# Side-chain preferences of a helical minibinder against a Bacteroidota prolyl isomerase

A site made largely of loops poses a mixed chemical problem: a binder must cover small nonpolar surfaces without stranding backbone groups or charges away from water. The target here, a peptidyl-prolyl cis-trans isomerase from Bacteroidota, presents such a site to a 68-residue minibinder. All structures and effects on binding are computed, and none has been tested in the laboratory.

Target sequence: MKRTLLLLGVVLSSLFLSCGKQETGCQPKTPASEKADMVAYCTANGITYTEHPSGILYQIILPGNDPAPTSTSTISAVYTGKLLNGTQFDATATPRDFSLSGGLIEGWKIAIPLIKKSGRIKVVIPSALAYTCVGSSNGVIPPNSPIFFDITLTDVK

Starting binder: SEEAEEEIEALIFLAYMIRRLENMLYDVTVEYVREGKDPFTSKHFRRILQAYIQAIQEYAREYRRLLQ

Predicted complex (target, then binder):
């Protein structure tokens, strides 16, 4: 009786919080919880990955040559980006500039310094290091979506 | 213990996510205010805010489990 009332009180408190806010809650997923899907993507796509401590899975295709980017570099890259279902959500064949100290997803800030100028890297990025449980602003990348990029670092400025 | 280590790892992850979501709120706020717009009119901003509040609530729940 007392333990049942206590459990009901905890459950009711949670329900009150849910009722006081939008019901479409955002639950962040750990990289560990997404790893099986990310590994399956690598296997299906012939990616011989290394696991980074952050939870990124990556394969360096070309290591590149000096200079190497730093955490404050502006870099130029060409890339393709895909959901793990294979849907391409972004790509460019013409180099675009990015600041590594700016508003890039964390997965890029981690992955790009793993290669040097003219290098190429394939990465699978867990959602916590990408667009989180929020998803992209235009909805193209859903909540809690790990994503793939094939990135060629064309310049380190 | 293994259970306590798992709870500490969950708290560390949630703390990281709280910081990430706060930075995302800041970025949208700066963008909108610079254009003379109210960030609360953005559905994207409101989704980030909901996620931020929920992450804090989950942190509190996980912390209570650690103390049990």
């Amino acid at each position: 009786m007392k333990r049942t009332l206590l459990l009901l009180g905890v459950v009711l408190s949670s329900l009150f919080l849910s009722c006081g806010k939008q019901e479409t809650g955002c639950q962040p997923k750990t990289p560990a919880s997404e790893k099986a899907d990310m590994v399956a993507y690598c296997t299906a796509n012939g990616i011989t990955y290394t696991e980074h401590p952050s939870g990124i899975l990556y394969q360096i295709i070309l290591p590149g040559n000096d200079p190497a980017p730093t955490s404050t570099s502006t870099i130029s890259a060409v890339y393709t980006g895909k959901l793990l279902n294979g849907t391409q959500f972004d790509a460019t064949a013409t180099p675009r500039d990015f600041s590594l100290s700016g508003g890039l997803i964390e997965g890029w800030k981690i992955a790009i310094p793993l290669i040097k100028k003219s290098g190429r890297i394939k990465v699978v990025i867990p959602s916590a290091l990408a667009y989180t449980c929020v998803g992209s602003s235009n909805g193209v990348i859903p909540p809690n979506s790990p994503i793939f990029f094939d990135i060629t670092l064309t310049d380190v400025k | 213990s293994e259970e306590a280590e798992e709870e500490i790892e969950a708290l560390i992850f949630l703390a990281y996510m709280i910081r990430r979501l706060e930075n995302m709120l800041y970025d949208v706020t700066v963008e909108y205010v610079r254009e003379g717009k109210d960030p609360f009119t953005s559905k994207h901003f409101r989704r980030i805010l909901q996620a931020y509040i929920q992450a804090i609530q989950e942190y509190a729940r996980e912390y209570r489990r650690l103390l049990q």

Residues belong to the binder unless marked as the target's. Each round modifies the running best, and its changes carry forward only where stated.

## Both helices and the target's cysteine-bearing loops

Round 1 makes Y26E in helix 1 and Q50L in helix 2, replacing residues with no stable target contact. Predicted affinity rises, and both changes are kept. E26 remains unengaged, while L50 lies against target E23. This added packing may explain the gain, though neither change is tested alone.

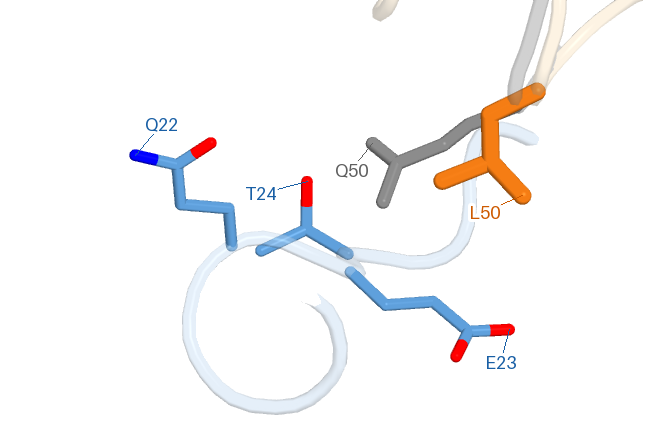
Q50L near target Q22, E23 and T24, with the old side chain gray, the new one orange and target residues blue. Only one of the repeated predictions is pictured each time, with dashes for its possible hydrogen bonds; a bond that most other predictions lack is treated as absent in the text.

Round 2 combines E7I, off the interface, with M17Y, where methionine touches target P28, A128 and T132. The variant is a better predicted binder and becomes the running best. Y17 keeps those partners and hydrogen-bonds to the backbone of target C133, a plausible benefit of a hydroxyl-bearing ring. The binder also shifts: L21 reaches target T132, M24 leaves target V134, and R20 loses its backbone hydrogen bonds.

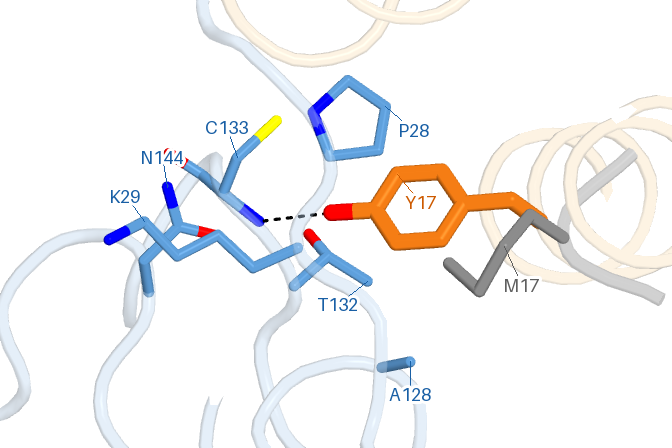
M17Y among target P28, A128, T132 and C133.

In round 3, L50S replaces a leucine now lying along target E23, T24 and G25, and I53V alters a noncontacting residue. Predicted affinity is about unchanged, so the running best stands. S50 only grazes target T24, suggesting that the leucine's packing is dispensable here.

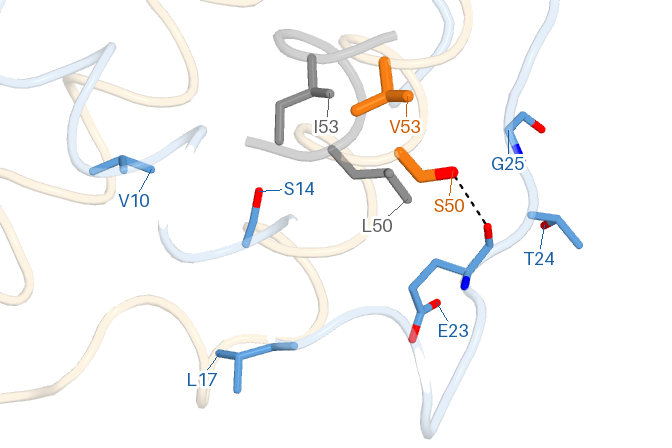
L50S and I53V, with target L17, E23, T24 and G25.

Round 4 introduces A51F and Q54I in helix 2. A51 lightly touches target C26, C133 and V134, while Q54 hydrogen-bonds to the backbone of target C26. The pair is predicted to impair binding. F51 presses against the alanine's neighbors, I54 only brushes target E23, and the binder shifts. Crowding or the lost hydrogen bond could be responsible.

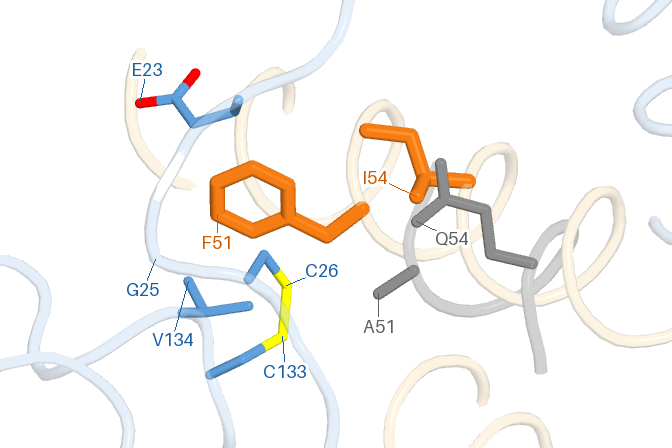
A51F and Q54I near target E23, C26, C133 and V134.

Round 5 pairs L14F, at a residue skimming target P28, with Q54W, at the glutamine bonded to target C26. Predicted affinity falls sharply. F14 meets target P28 and W54 meets target T24, while L50 leaves target E23. The aromatic contacts apparently cannot replace the backbone hydrogen bond, which both changes at position 54 remove.

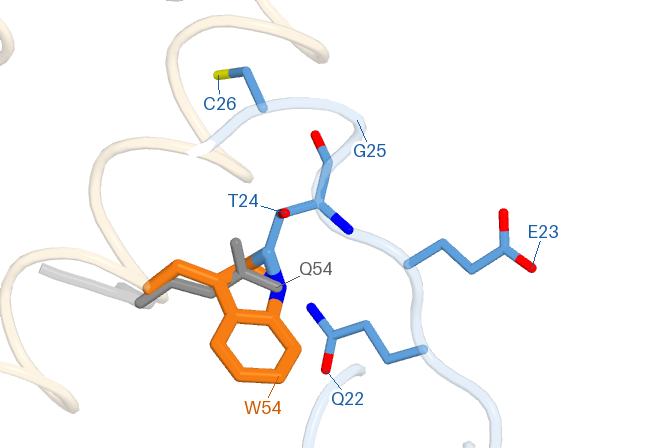
Q54W beside target T24, G25 and C26.

Round 6 tests I12R, at a noncontacting position, and A51Q, at the alanine near target C26, C133 and V134. The result is a much poorer predicted binder. No reliable bound arrangement emerges, so contacts cannot explain it, although rounds 4 and 6 together hint at limited room around position 51.

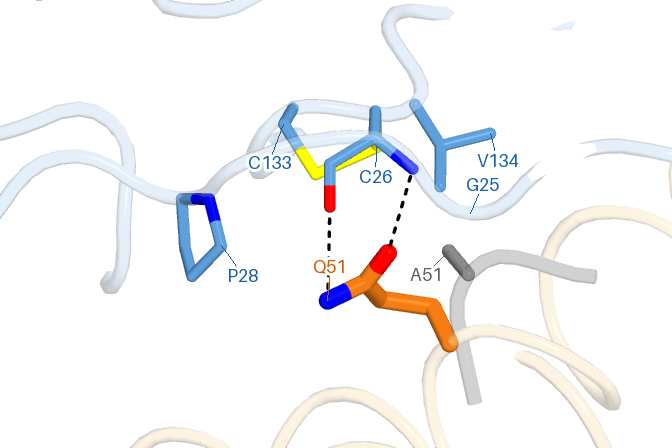
A51Q with target C26, C133 and V134.

Round 7 makes L14R, at the light contact with target P28, and L49V, at a residue without a steady partner. The changes are predicted to be harmless but are not retained. Neither new residue engages the target, so both positions seem peripheral.

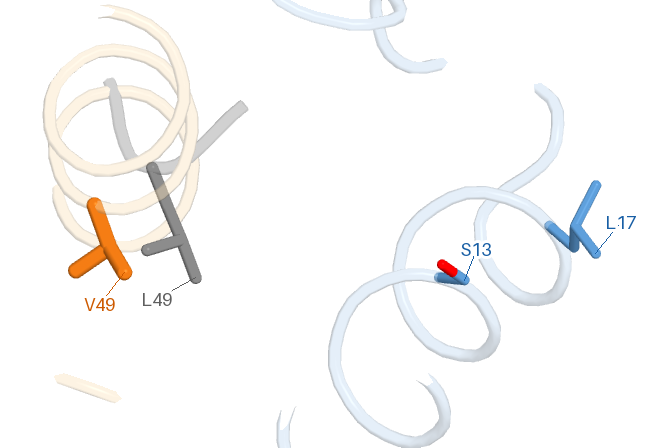
L49V with target S13 and L17.

## Helix 1 along the target's proline-bearing segment and charged patch

Round 8 combines R20S, replacing an arginine salt-bridged to target E106, with R46M, off the interface. The pair is predicted to improve binding and is carried forward. S20 hydrogen-bonds to the backbone of target A128, and the binder resettles: R19 reaches target E106, Y16 gains target S54 and I110, and Y17 releases target A128 and C133. A smaller residue at position 20 may let helix 1 sit more favorably.

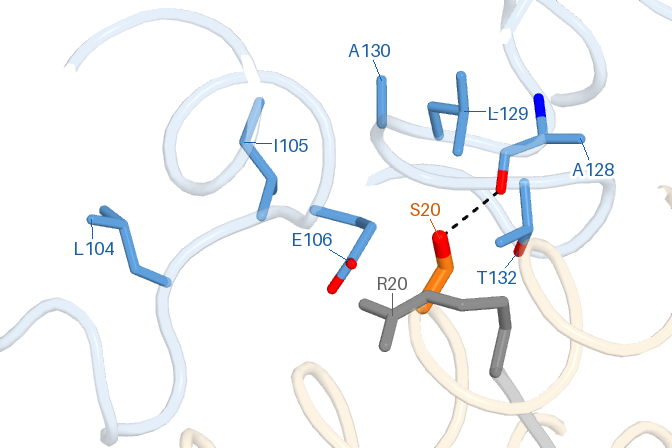
R20S near target E106, A128 and A130.

Round 9 makes F13S and E26N. F13 spans target P28, K29, T30, P31 and A128, and E26 now rests on target G102 and G103. Predicted affinity falls. S13 holds no stable contact, whereas N26 retains target G103. Loss of the ring's broad nonpolar surface is the likelier cause.

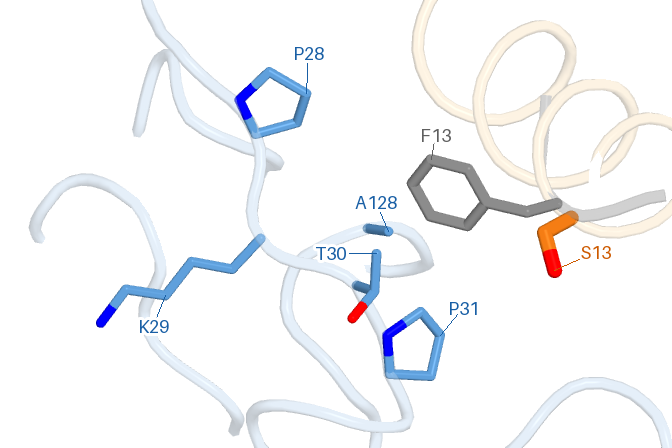
F13S beside target P28 through P31 and A128.

Round 10 introduces Y17R and N23E. Y17 touches target P28 and T132, while N23 hydrogen-bonds to target E106, K109 and the L104 backbone. This combination is predicted to be harmful. R17 keeps only target P28, and a shift pulls F13 off target P28 through T30. E23 forms a salt bridge with target K109 but approaches the negative target E106, so repulsion may compound the lost packing.

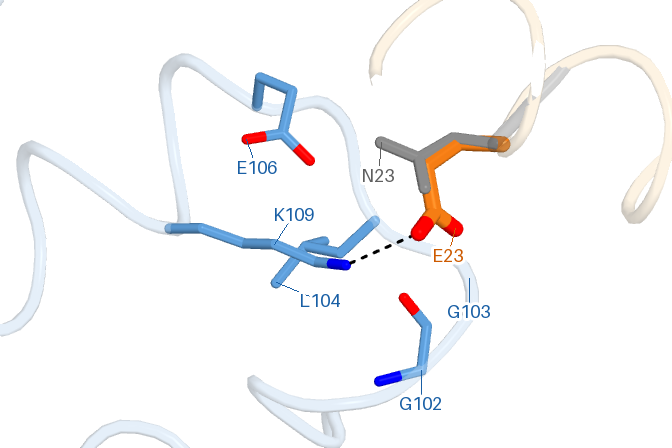
N23E near target L104, E106 and K109, with the old binder overlaid on the new pose.

Round 11 repeats N23E at that hydrogen-bonding site, alongside F13I at the ring covering target P28 through P31. The variant is a poorer predicted binder. I13 reaches only target P31, E23 again sits between opposite charges, and E26 leaves the target glycines. Either reduced coverage or the loss of the amide's hydrogen bonds could account for this.

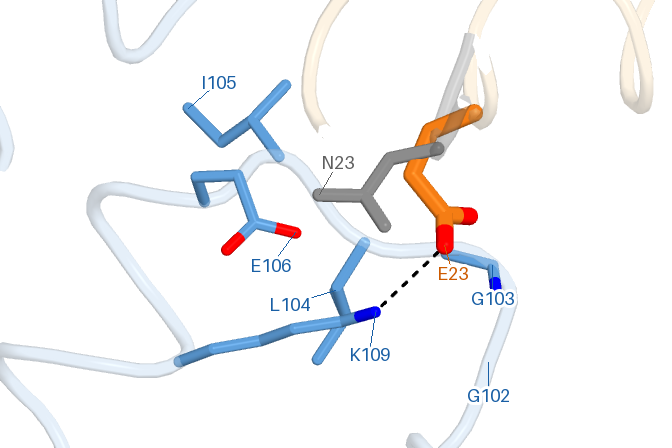
N23E with target G103, L104, E106 and K109.

In round 12, E26S replaces the residue against target G102 and G103, and R47M one grazing target V134. Predicted affinity holds level, and neither change is kept. S26 just reaches target G103, while M47 settles against target V134. These contacts may be minor, or their effects may cancel.

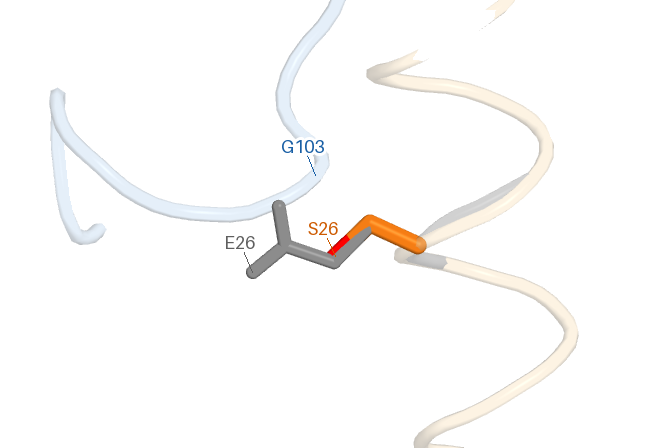
E26S near target G103, with the old binder overlaid on the new pose.

Round 13 tests F13Y, at the ring on target P28 through P31, and R19F, at the arginine salt-bridged to target E106. Together they are predicted to impair binding. Y13 retains only target P31, and F19 touches target E106 without pairing charges. The added hydroxyl may fit poorly, though the lost salt bridge could contribute.

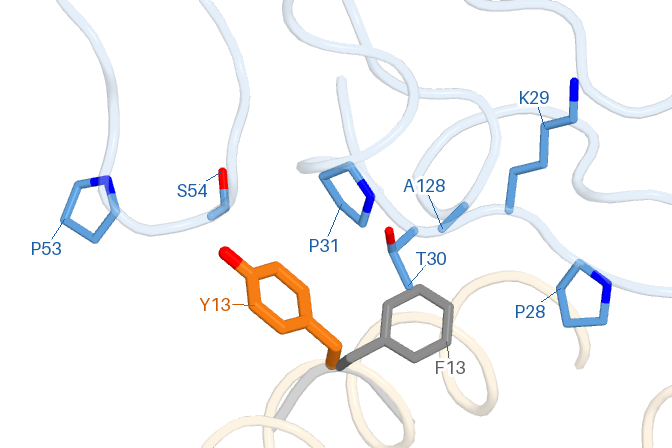
F13Y among target P28, P31, S54 and A128.

## The central contact and its flanks

Round 14 makes L21K and L50M, replacing leucines against target T132 and G25, respectively. Predicted affinity falls steeply. K21 stays on target T132 and adds a hydrogen bond, M50 disengages, and Y16 loses target I110. Since position 50 tolerates serine in round 3, the cost of partly burying a lysine is the more plausible explanation.

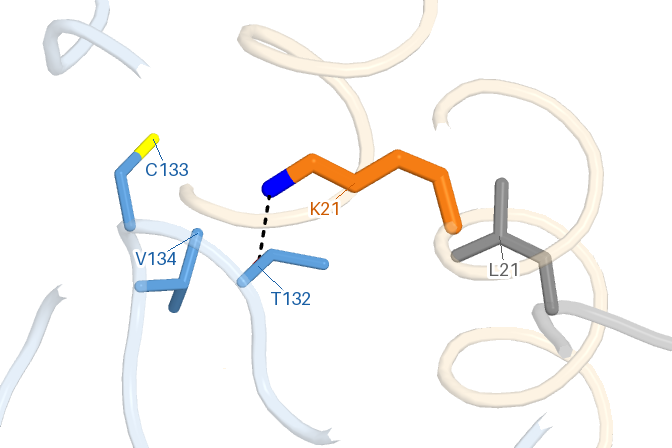
L21K beside target T132, C133 and V134.

Round 15 combines R19I, at the salt bridge to target E106, with H44E, where histidine lies against target S136 and S137. The changes are predicted to be harmful. I19 still touches target E106, E44 keeps only target S137, and Y16 loses target I110. Reduced packing may matter, but its effect cannot be separated from that of the altered charges.

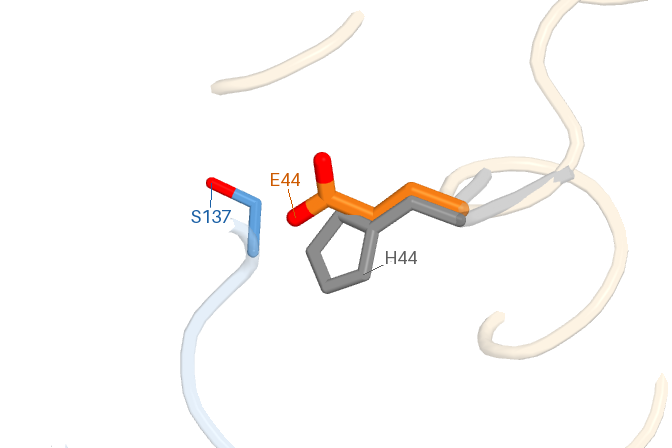
H44E near target S137, with the old binder overlaid on the new pose.

Round 16 introduces Y17W, at the contact with target P28 and T132, and E26Y, restoring the starting residue beside target G102 and G103. A poorer predicted binder results. Both positions keep their partners and W17 adds target C133, so the contacts do not explain the decline.

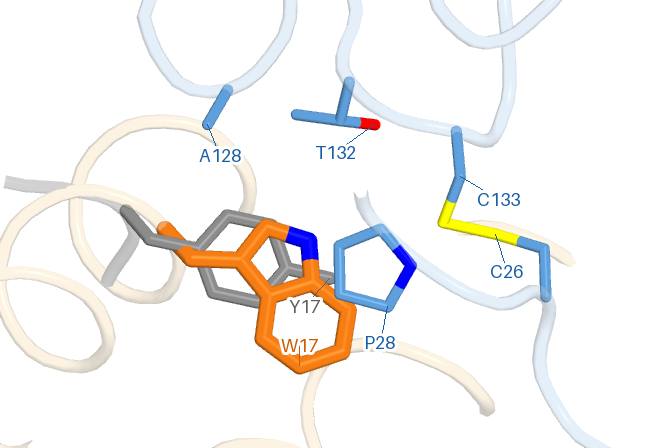
Y17W among target P28, T132 and C133.

Round 17 brings together F13I, at the ring spanning target P28 through P31, and L50M, at the leucine on target G25. Predicted affinity falls. I13 again holds only target P31, and M50 skims target E23 and G25. As in round 11, hydrophobicity alone seems insufficient at position 13.

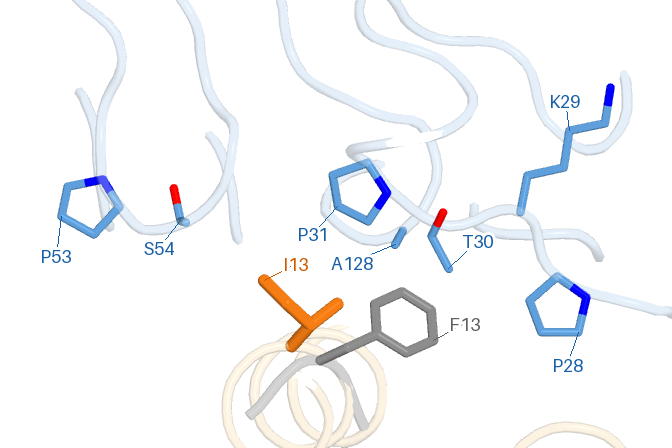
F13I with target P28 through P31 and A128.

Round 18 makes Y16R and N23Q. Y16 contacts target S54, I110 and L129, and N23 bonds to target L104, E106 and K109. The pair is predicted to be harmless and is not adopted. R16 retains target S54 and L129, while Q23 hydrogen-bonds to target K109 and the G103 backbone. A neutral amide apparently preserves enough of the polar network.

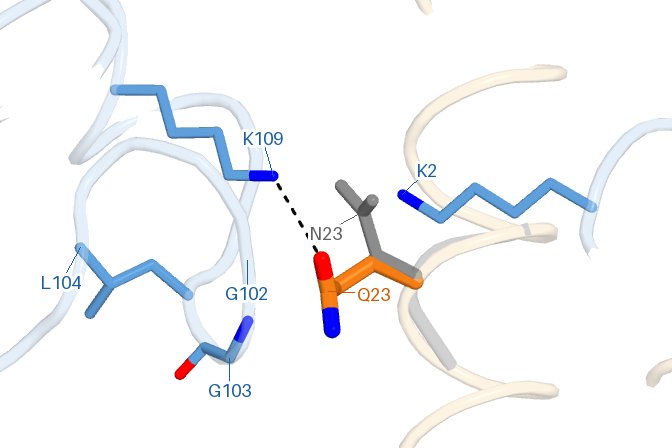
N23Q near target G103, L104 and K109, with the old binder overlaid on the new pose.

Round 19 tests R19L, at the salt bridge to target E106, and I48V, at a contact with target V134. Predicted affinity is essentially unchanged, leaving the running best in place. Both new residues touch the same partners. The salt bridge thus appears dispensable, pointing tentatively to F13Y and H44E as the liabilities in rounds 13 and 15.

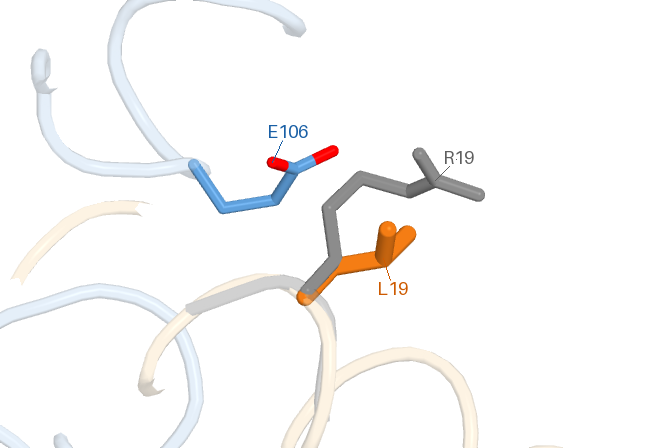
R19L beside target E106.

## The whole interface

The best design overall comes from round 8 and carries E7I, M17Y, R20S, Y26E, R46M and Q50L. It is a far better predicted binder than the start.

Final binder: SEEAEEIIEALIFLAYYIRSLENMLEDVTVEYVREGKDPFTSKHFMRILLAYIQAIQEYAREYRRLLQ

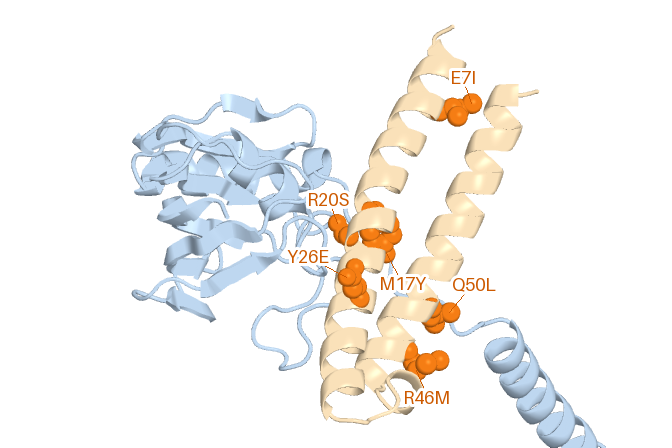
The final complex, with the target pale blue, the binder pale orange and side chains differing from the start as orange spheres.

Because changes come in pairs, individual preferences remain inferences. The predictions favor an interface carried mainly by helix 1: phenylalanine at 13 across target P28 through P31, tyrosine at 17 against target P28 and T132, and leucine at 21 on target T132. They also favor a small hydrogen-bonding residue at 20, by the backbone of target A128, and a neutral amide at 23, near target E106 and K109. On helix 2, they favor retaining histidine at 44, alanine at 51 and glutamine at 54.

Positions 16, 19, 26, 48 and 50 each tolerate at least one alternative. The predictions disfavor serine, isoleucine or tyrosine at 13, arginine or tryptophan at 17, lysine at 21, glutamate at 23 or 44, bulk at 51, and hydrophobic replacements at 54.